User: What surface does this minibinder cover on its target, a DUF1801 domain-containing protein?

Target: MQLNGKCLEDSRIFERDKRPLKRKIADCLYISAAPEGVRPKLKEVRAAIREVAPMAAESISYGMPYYSYRGRLAWFGLHRAHIGLYLRPPVIEEHRRELAGYKVTKSAVHLSLDKKIPVTLIKKLVRARMKMIEAER

Starting binder: GSQLRRVKRQVKKFQKAFDKALKAKDFDGADAVNDAAEAYFLANGVDPNLDPFPGPPELSPELQAIANLLVDLNFEFIDKLYDAQ

Modelled complex:
Amino acid sequence: MQLNGKCLEDSRIFERDKRPLKRKIADCLYISAAPEGVRPKLKEVRAAIREVAPMAAESISYGMPYYSYRGRLAWFGLHRAHIGLYLRPPVIEEHRRELAGYKVTKSAVHLSLDKKIPVTLIKKLVRARMKMIEAER
Amino acid sequence: GSQLRRVKRQVKKFQKAFDKALKAKDFDGADAVNDAAEAYFLANGVDPNLDPFPGPPELSPELQAIANLLVDLNFEFIDKLYDAQ
């Protein structure tokens, strides 16, 4: 059973239905296990992705939050001093000008923890990946 | 410590196995290597779902170094997976 995308830790009242499945609640555990000072930024990234892709399935894959929508949509995770946002090439390359202030790889943008989360840019990147997915038949 | 050295050697084996699976375009095999790596870290006292970050309970310095290796490995695998697809 997949989560409906809601973080259970924030809003639930426990009944006896406690089924700790790695996939179902691990992204809520992922963010709540992160250092307190970083949690708001992780929540901002998650919210940006979920706003663009509310229908995407949310789970943990390769140790970090993963989003599936007819295929691999995105990963994000905390790595050392940044949040990595992963999107299938060539999304990053096609937005190189807008990403000029960020460290990037072919598949990732590094969101430094000492900067404001660029919510609008994240949404644009995720929308671009969504369009790629929807164009595939 | 000696545990950290053993884990580092095993990580190299997982990296080689992952690379081999990707070279063969065996993406299910690559995912299985990642699953085996996570099971190995769990057997070595690092829960792949909870322990990559400092928090309650607090890990020893050696276990924290081992947890950092898991995090680095996961990011490496994602990079390689995208490069291969």

Expert: It covers several strands, their neighboring loops and part of a helix, a surface rich in aromatic and basic side chains. Every structure and outcome here comes from prediction rather than measurement.

User: In the binder's third helix, Val71 only grazes target Leu78 and His79. Would methionine in place of Val71 help or hurt the interaction?

Expert: Hurt, by prediction. No reliable pose emerges, and such faint original contacts don't explain why. The starting binder remains the parent sequence, the best so far, on which the next round builds.

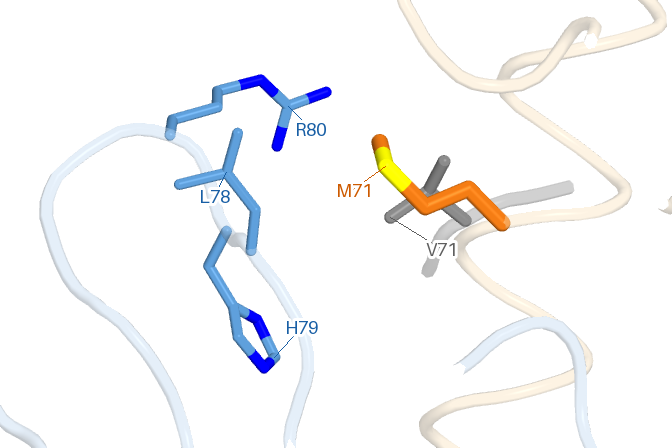
Methionine (orange) in place of Val71 (gray), with target Leu78, His79 and Arg80 (blue). The close-ups each come from a single predicted structure, whose polar contacts are dashed; some don't hold up in repeat predictions, and the text doesn't count them.

User: Leu81, on the same helix, rests against target Tyr62 and Arg72. With aspartate in place of Leu81, is weaker binding predicted?

Expert: Yes, much weaker binding is predicted, with no dependable pose. Even near an arginine, a short, charged side chain probably cannot replace leucine's nonpolar packing.

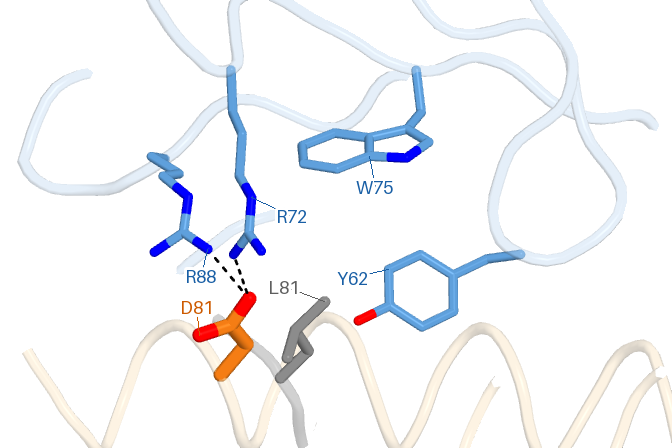
Aspartate in place of Leu81, with target Tyr62, Arg72, Trp75 and Arg88.

User: Binder Asp72 hydrogen-bonds to target His79 and forms a salt bridge with target Arg80. How would threonine in place of Asp72 change engagement?

Expert: It weakens predicted engagement and leaves the binder's placement uncertain. Neutral threonine cannot keep the salt bridge, which is the likely cost.

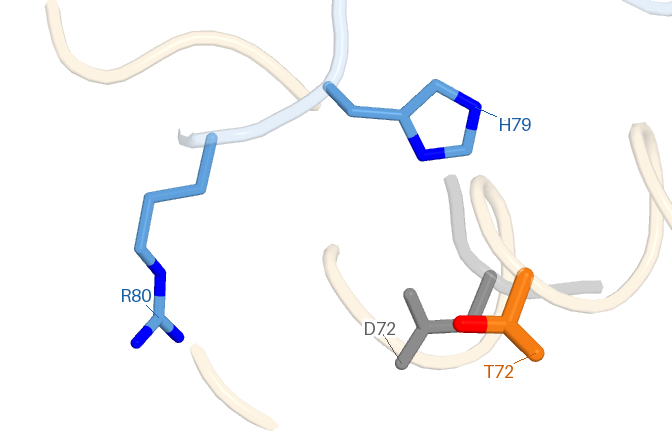
Threonine in place of Asp72, with target His79 and Arg80.

User: Take methionine in place of Asp31, asparagine in place of Phe75 and leucine in place of Tyr82. Asp31, in the second helix, hydrogen-bonds to target Tyr62. Phe75 covers target Met64, Gly77, Leu78, His79 and Tyr86, while Tyr82 meets target Trp75, Tyr86 through Pro89, and Ser107. Does the combination help or hurt?

Expert: It is predicted to hurt badly, and no convincing complex forms. Losing two rings and a hydrogen bond may remove too much, but no single mutation can be blamed.

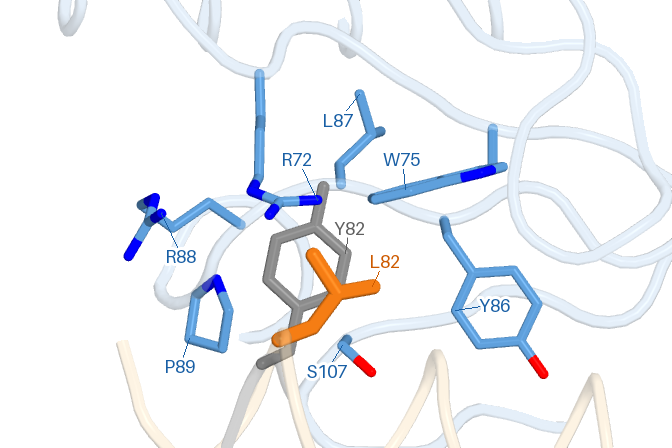
Leucine in place of Tyr82, overlaid on the parent's pose, with target Trp75, Tyr86 and Arg88.

User: Is weaker binding expected with only histidine in place of Phe75, on that patch around target Met64 and Tyr86?

Expert: No, far better binding is expected, and this becomes the parent sequence. His75 keeps most of the packing and hydrogen-bonds to target Tyr86 and the backbone of target Leu78. The site seems to suit a ring that also satisfies polar groups. Elsewhere, binder Asp79 and Asp83 gain contacts with target Thr105 and Lys106 respectively, while binder Leu50 leaves target Leu29.

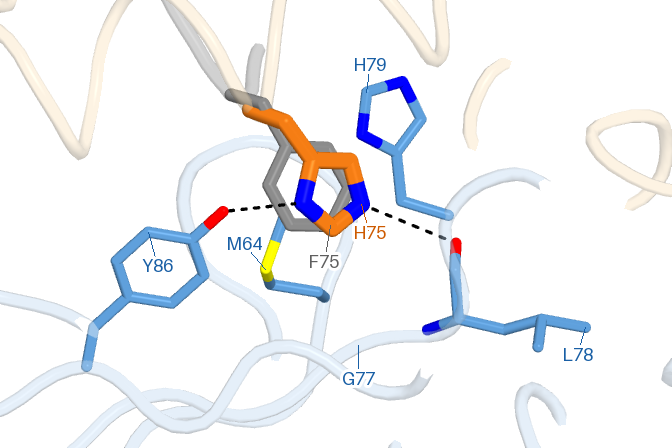
Histidine in place of Phe75, with target Met64, Gly77, Leu78, His79 and Tyr86.

User: Phe53, in a binder loop, nestles against target Tyr30, Ala33, Ala34, Pro35 and Leu78. How would methionine in place of Phe53 change engagement?

Expert: Modelled engagement weakens sharply, with no trustworthy pose. Methionine is also hydrophobic, so this patch probably needs the breadth and rigidity of a ring.

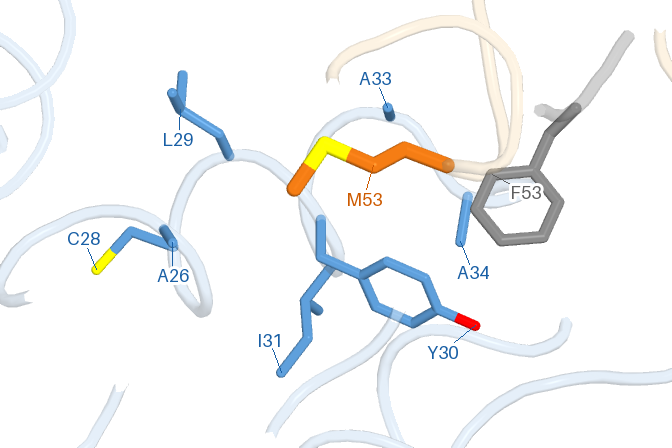
Methionine in place of Phe53, overlaid on the parent's pose, with target Tyr30, Ala33 and Ala34.

User: Consider proline in place of His75, glutamate in place of Asp79 and leucine in place of Tyr82. His75 bonds to target Leu78 and Tyr86, Asp79 bonds to target Thr105, and Tyr82 lies against target Trp75 and its surroundings. Help or hurt?

Expert: Hurt, severely, and the prediction settles on no clear pose. Proline is the natural suspect, since it disrupts helices and lacks histidine's hydrogen-bonding groups, though this round doesn't isolate it.

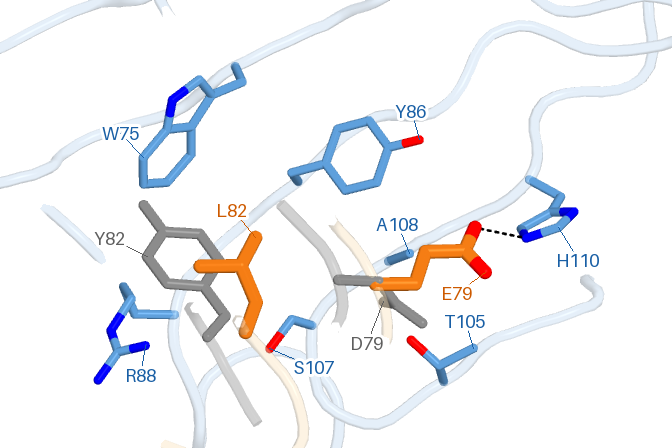
Leucine in place of Tyr82 and glutamate in place of Asp79, with target Trp75, Tyr86 and Thr105.

User: On the binder's third helix, Asn74 touches target Tyr62, Ile78 sits among target Tyr62, Met64, Trp75 and Tyr86, and Asp83 meets target Lys106. Is weaker binding predicted with valine in place of Asn74, tyrosine in place of Ile78 and glutamine in place of Asp83?

Expert: Yes, far weaker binding is expected, without a reliable pose. Tyrosine may be too bulky for isoleucine's niche, but the other mutations could contribute.

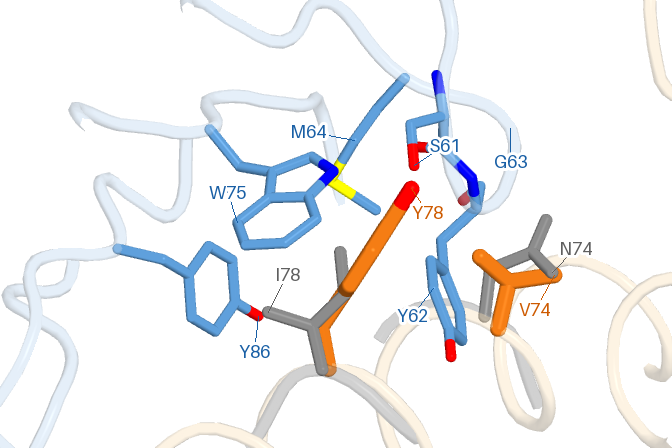
Tyrosine in place of Ile78 and valine in place of Asn74, overlaid on the parent's pose, with target Tyr62, Met64 and Trp75.

User: Binder Asp31 now pairs with target Arg72 as well as bonding to target Tyr62. How would valine in place of Asp31 change engagement?

Expert: It greatly weakens computed engagement, and the binder's position becomes doubtful. Valine can make neither polar interaction and is a mediocre helix former, and either shortcoming could matter.

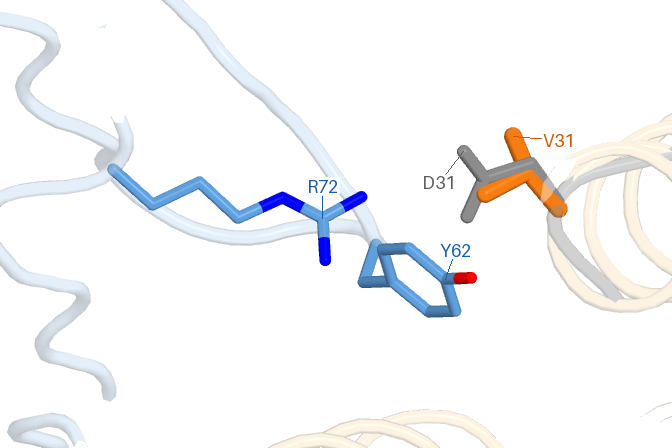
Valine in place of Asp31, overlaid on the parent's pose, with target Tyr62 and Arg72.

User: Glu38, in the binder's second helix, forms a salt bridge with target Arg19. Would arginine in place of Glu38 help or hurt?

Expert: Neither, really, in the prediction, so the parent sequence stays. Arg38 merely brushes target Tyr62 and Gly63, and binder Asp31 loses its bridge to target Arg72. Neither salt bridge appears essential.

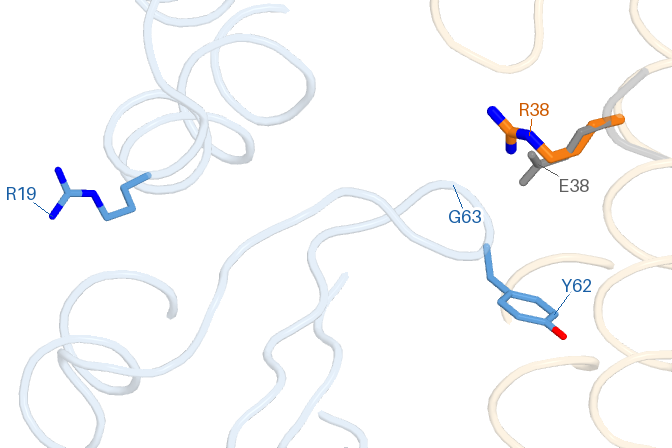
Arginine in place of Glu38, with target Arg19, Tyr62 and Gly63.

User: Binder Asp79 touches and hydrogen-bonds to target Thr105. Would weaker binding be expected from glutamate in place of Asp79 alone?

Expert: No, much better binding is predicted, making this the parent sequence. Glu79 keeps those contacts and also lies against target Tyr86, although binder Asp83 leaves target Lys106. The extra methylene probably supplies reach and packing surface while preserving the charge.

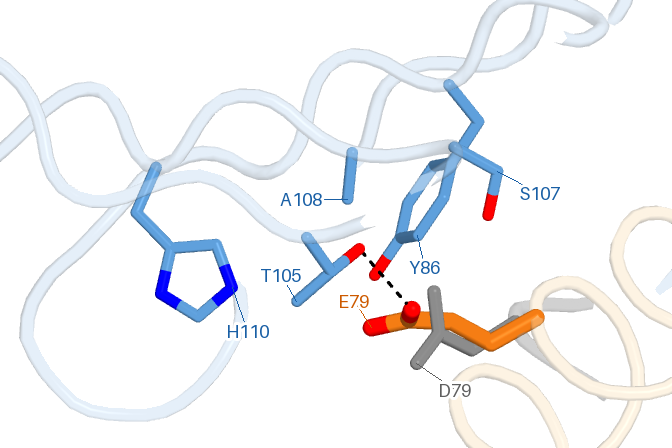
Glutamate in place of Asp79, with target Tyr86, Thr105 and Ser107.

User: Binder Tyr82 contacts target Trp75, Tyr86 through Pro89, and Ser107. How would leucine in place of Tyr82, by itself, change engagement?

Expert: It leaves predicted engagement about unchanged and isn't carried forward here. Leucine keeps those partners except Pro89. Binder Ile78 and Glu79 lose some packing, while binder Asp83 touches target Lys106 and hydrogen-bonds to target Ser107. The gains and losses plausibly cancel.

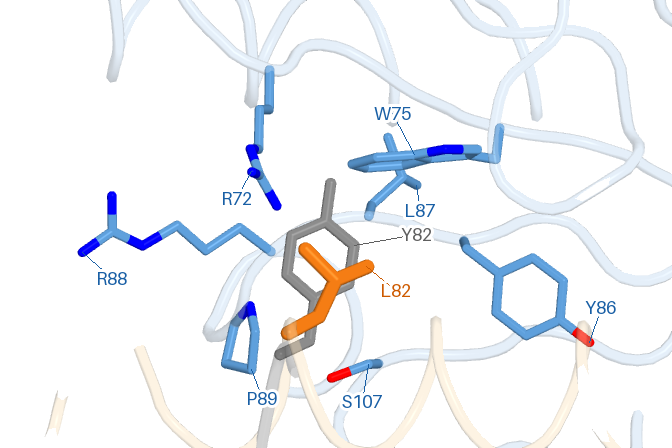
Leucine in place of Tyr82, with target Trp75, Tyr86, Pro89 and Ser107.

User: Ala30, in the binder's second helix, hardly reaches target Tyr62. Would leucine in place of Ala30 help or hurt?

Expert: Hurt, as modelled. Leucine makes no better contact, and neighboring Asp31 on the binder loses its hold on target Tyr62 and Arg72. The added bulk seems to disturb a useful neighbor.

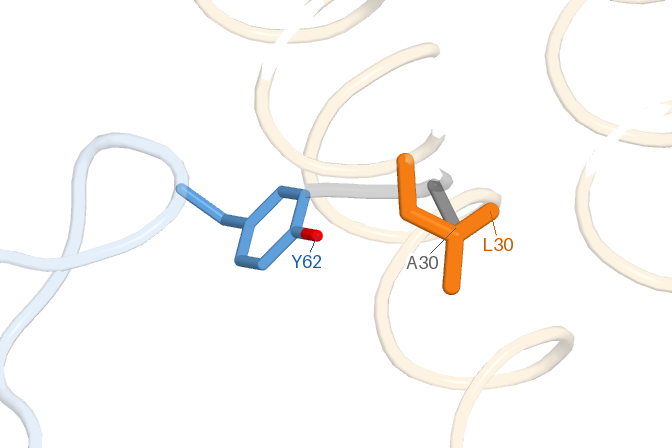
Leucine in place of Ala30, with target Tyr62.

User: Binder Asn34 leans on target Tyr62, loop residue Asp51 has no lasting target partner, and His75 bonds to target Leu78 and Tyr86. Is weaker binding expected with methionine in place of Asn34, alanine in place of Asp51 and phenylalanine in place of His75?

Expert: Yes, much weaker binding is expected. Met34 still meets target Tyr62, Ala51 stays unengaged, and binder Asp31 loses packing on that tyrosine. Phe75 touches target Met64, His79 and Tyr86 without histidine's hydrogen bonds. Given the earlier single mutation at 75, that probably explains much of the loss.

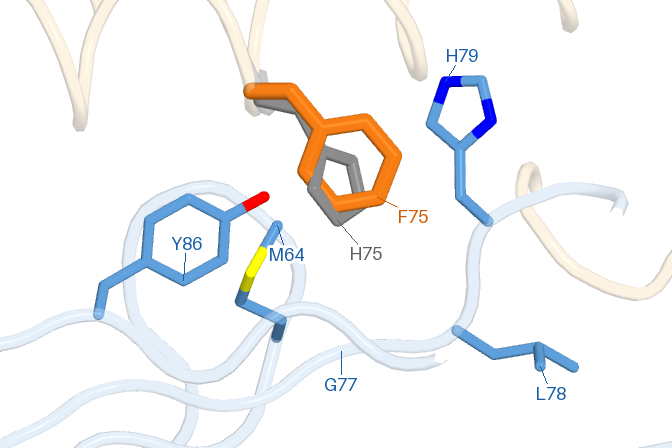
Phenylalanine in place of His75, with target Met64, Leu78, His79 and Tyr86.

User: Take serine in place of Glu38, leucine in place of Asn49 and leucine in place of Tyr82. Glu38 now skims target Tyr62 and Gly63, loop residue Asn49 grazes target Arg19 and Ile60, and Tyr82 covers the patch around target Trp75. How would engagement change?

Expert: Predicted engagement strengthens, and all three enter the parent sequence. Ser38 has no stable contact, while Leu49 settles against target Ala26, Leu29, Tyr30 and Ile60. Leu82 keeps most of its patch and binder Asp83 bonds to target Ser107, though binder Ile78, Glu79 and Leu81 shed some packing. Since Leu82 alone makes little difference, Leu49's hydrophobic contacts are a plausible cause, but nothing isolates them.

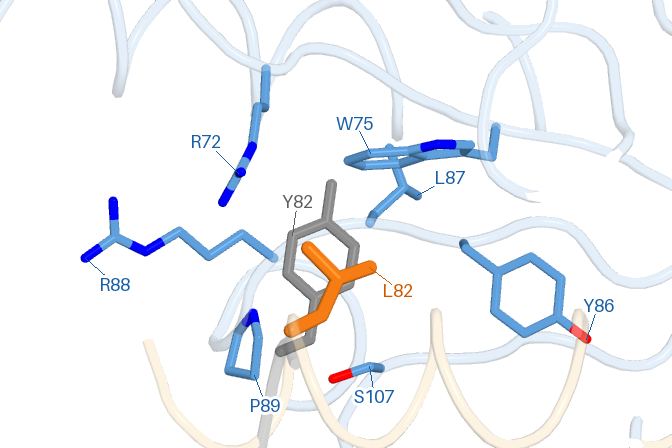
Leucine in place of Tyr82, with target Arg72, Trp75, Tyr86 and Ser107.

User: Binder Asn74 lies against target Tyr62. Would leucine in place of Asn74 help or hurt?

Expert: It is predicted to hurt. Leucine touches the same tyrosine, so the contacts don't explain the drop.

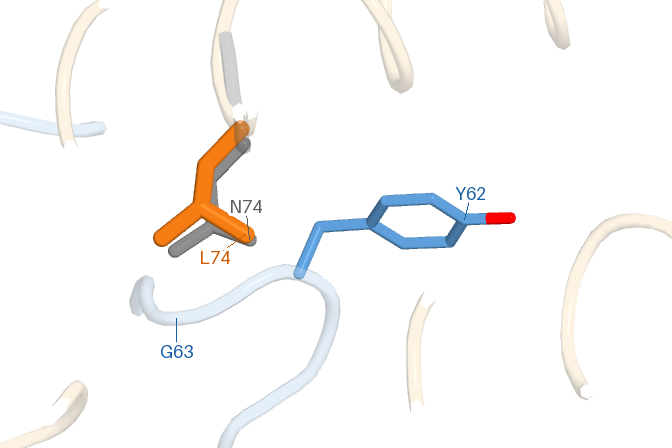
Leucine in place of Asn74, with target Tyr62 and Gly63.

User: Binder Phe53 covers the patch around target Tyr30, Asn74 meets target Tyr62, and His75 bonds to target Leu78 and Tyr86. Would weaker binding be expected with proline in place of Phe53, glutamine in place of Asn74 and proline in place of His75?

Expert: Yes, far weaker binding is predicted, with no credible pose. Removing both rings and putting proline in a helix probably damages packing and shape together, although the effects can't be separated.

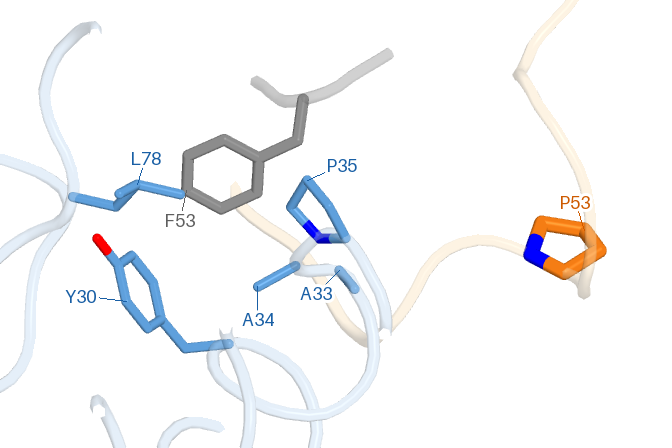
Proline in place of Phe53, overlaid on the parent's pose, with target Tyr30, Pro35 and Leu78.

User: Binder Asn34 touches target Tyr62, Leu50 again meets target Leu29, and Leu82 lies by target Trp75 and Tyr86. How would methionine in place of Asn34, serine in place of Leu50 and tyrosine in place of Leu82 change engagement?

Expert: They weaken modelled engagement. Met34 keeps its partner, but Ser50 only brushes target Ala33. Tyr82 adds target Arg72 and Pro89 and its neighbors regain packing, yet binder Asp83 loses its bonds to target Ser107 and binder Gln85 leaves target Arg88. Losing the loop's leucine may matter, though it isn't tested alone.

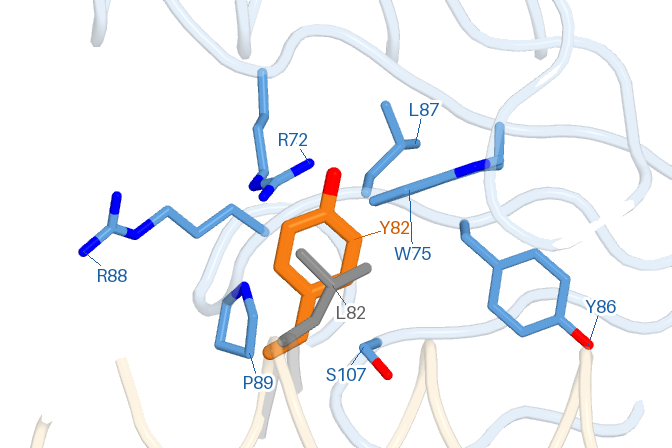
Tyrosine in place of Leu82, with target Arg72, Trp75, Pro89 and Ser107.

User: Binder Asp83 rests on target Lys106 and hydrogen-bonds to it and to target Ser107, partly through its own backbone. Would glutamate in place of Asp83 help or hurt?

Expert: Neither, really, by prediction, so the parent sequence stands. Glu83 touches both residues and bonds to Ser107, while binder Glu79 adds contacts with target Tyr86, Ser107 and Ala108. Either acid seems to suit this loop, and extra contacts need not mean improvement.

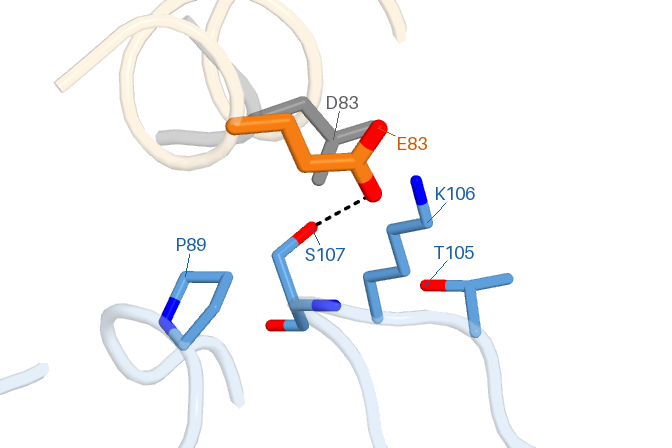
Glutamate in place of Asp83, with target Pro89, Thr105, Lys106 and Ser107.

User: Which design comes out best overall?

Expert: The one carrying Ser38, Leu49, His75, Glu79 and Leu82. Its modelled interface is confident, and its predicted binding is far better than the starting binder's.

Best sequence: GSQLRRVKRQVKKFQKAFDKALKAKDFDGADAVNDAASAYFLANGVDPLLDPFPGPPELSPELQAIANLLVDLNHEFIEKLLDAQ

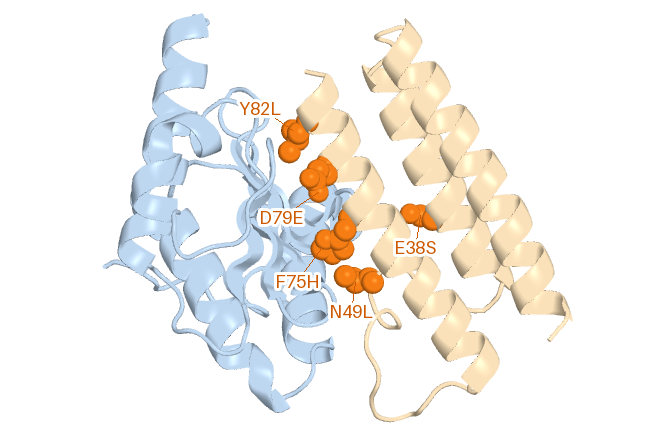
The whole final complex, with the target pale blue, the binder pale orange and side chains that differ from the start as orange spheres.

User: What does this target want from a binder?

Expert: Along the binder's third helix, the predictions most clearly favor histidine at 75, packing and hydrogen-bonding against the target's strands, and glutamate at 79, reaching target Thr105. They also favor aspartate at 72 beside target Arg80, leucine at 81 and, less certainly, isoleucine at 78. Position 82 accepts leucine or tyrosine, and 83 either acid.

Around target Tyr62, they favor binder Asp31 and Asn74, with a small residue at 30. In the binder's loop, they favor phenylalanine at 53 and probably leucines at 49 and 50 against the target's helix.

They disfavor an acid at 81, methionine at 53 or 71, added bulk at 30 and removal of the acids at 31 or 72. Proline at 75 and tyrosine at 78 also look best avoided, though both appear only alongside other mutations.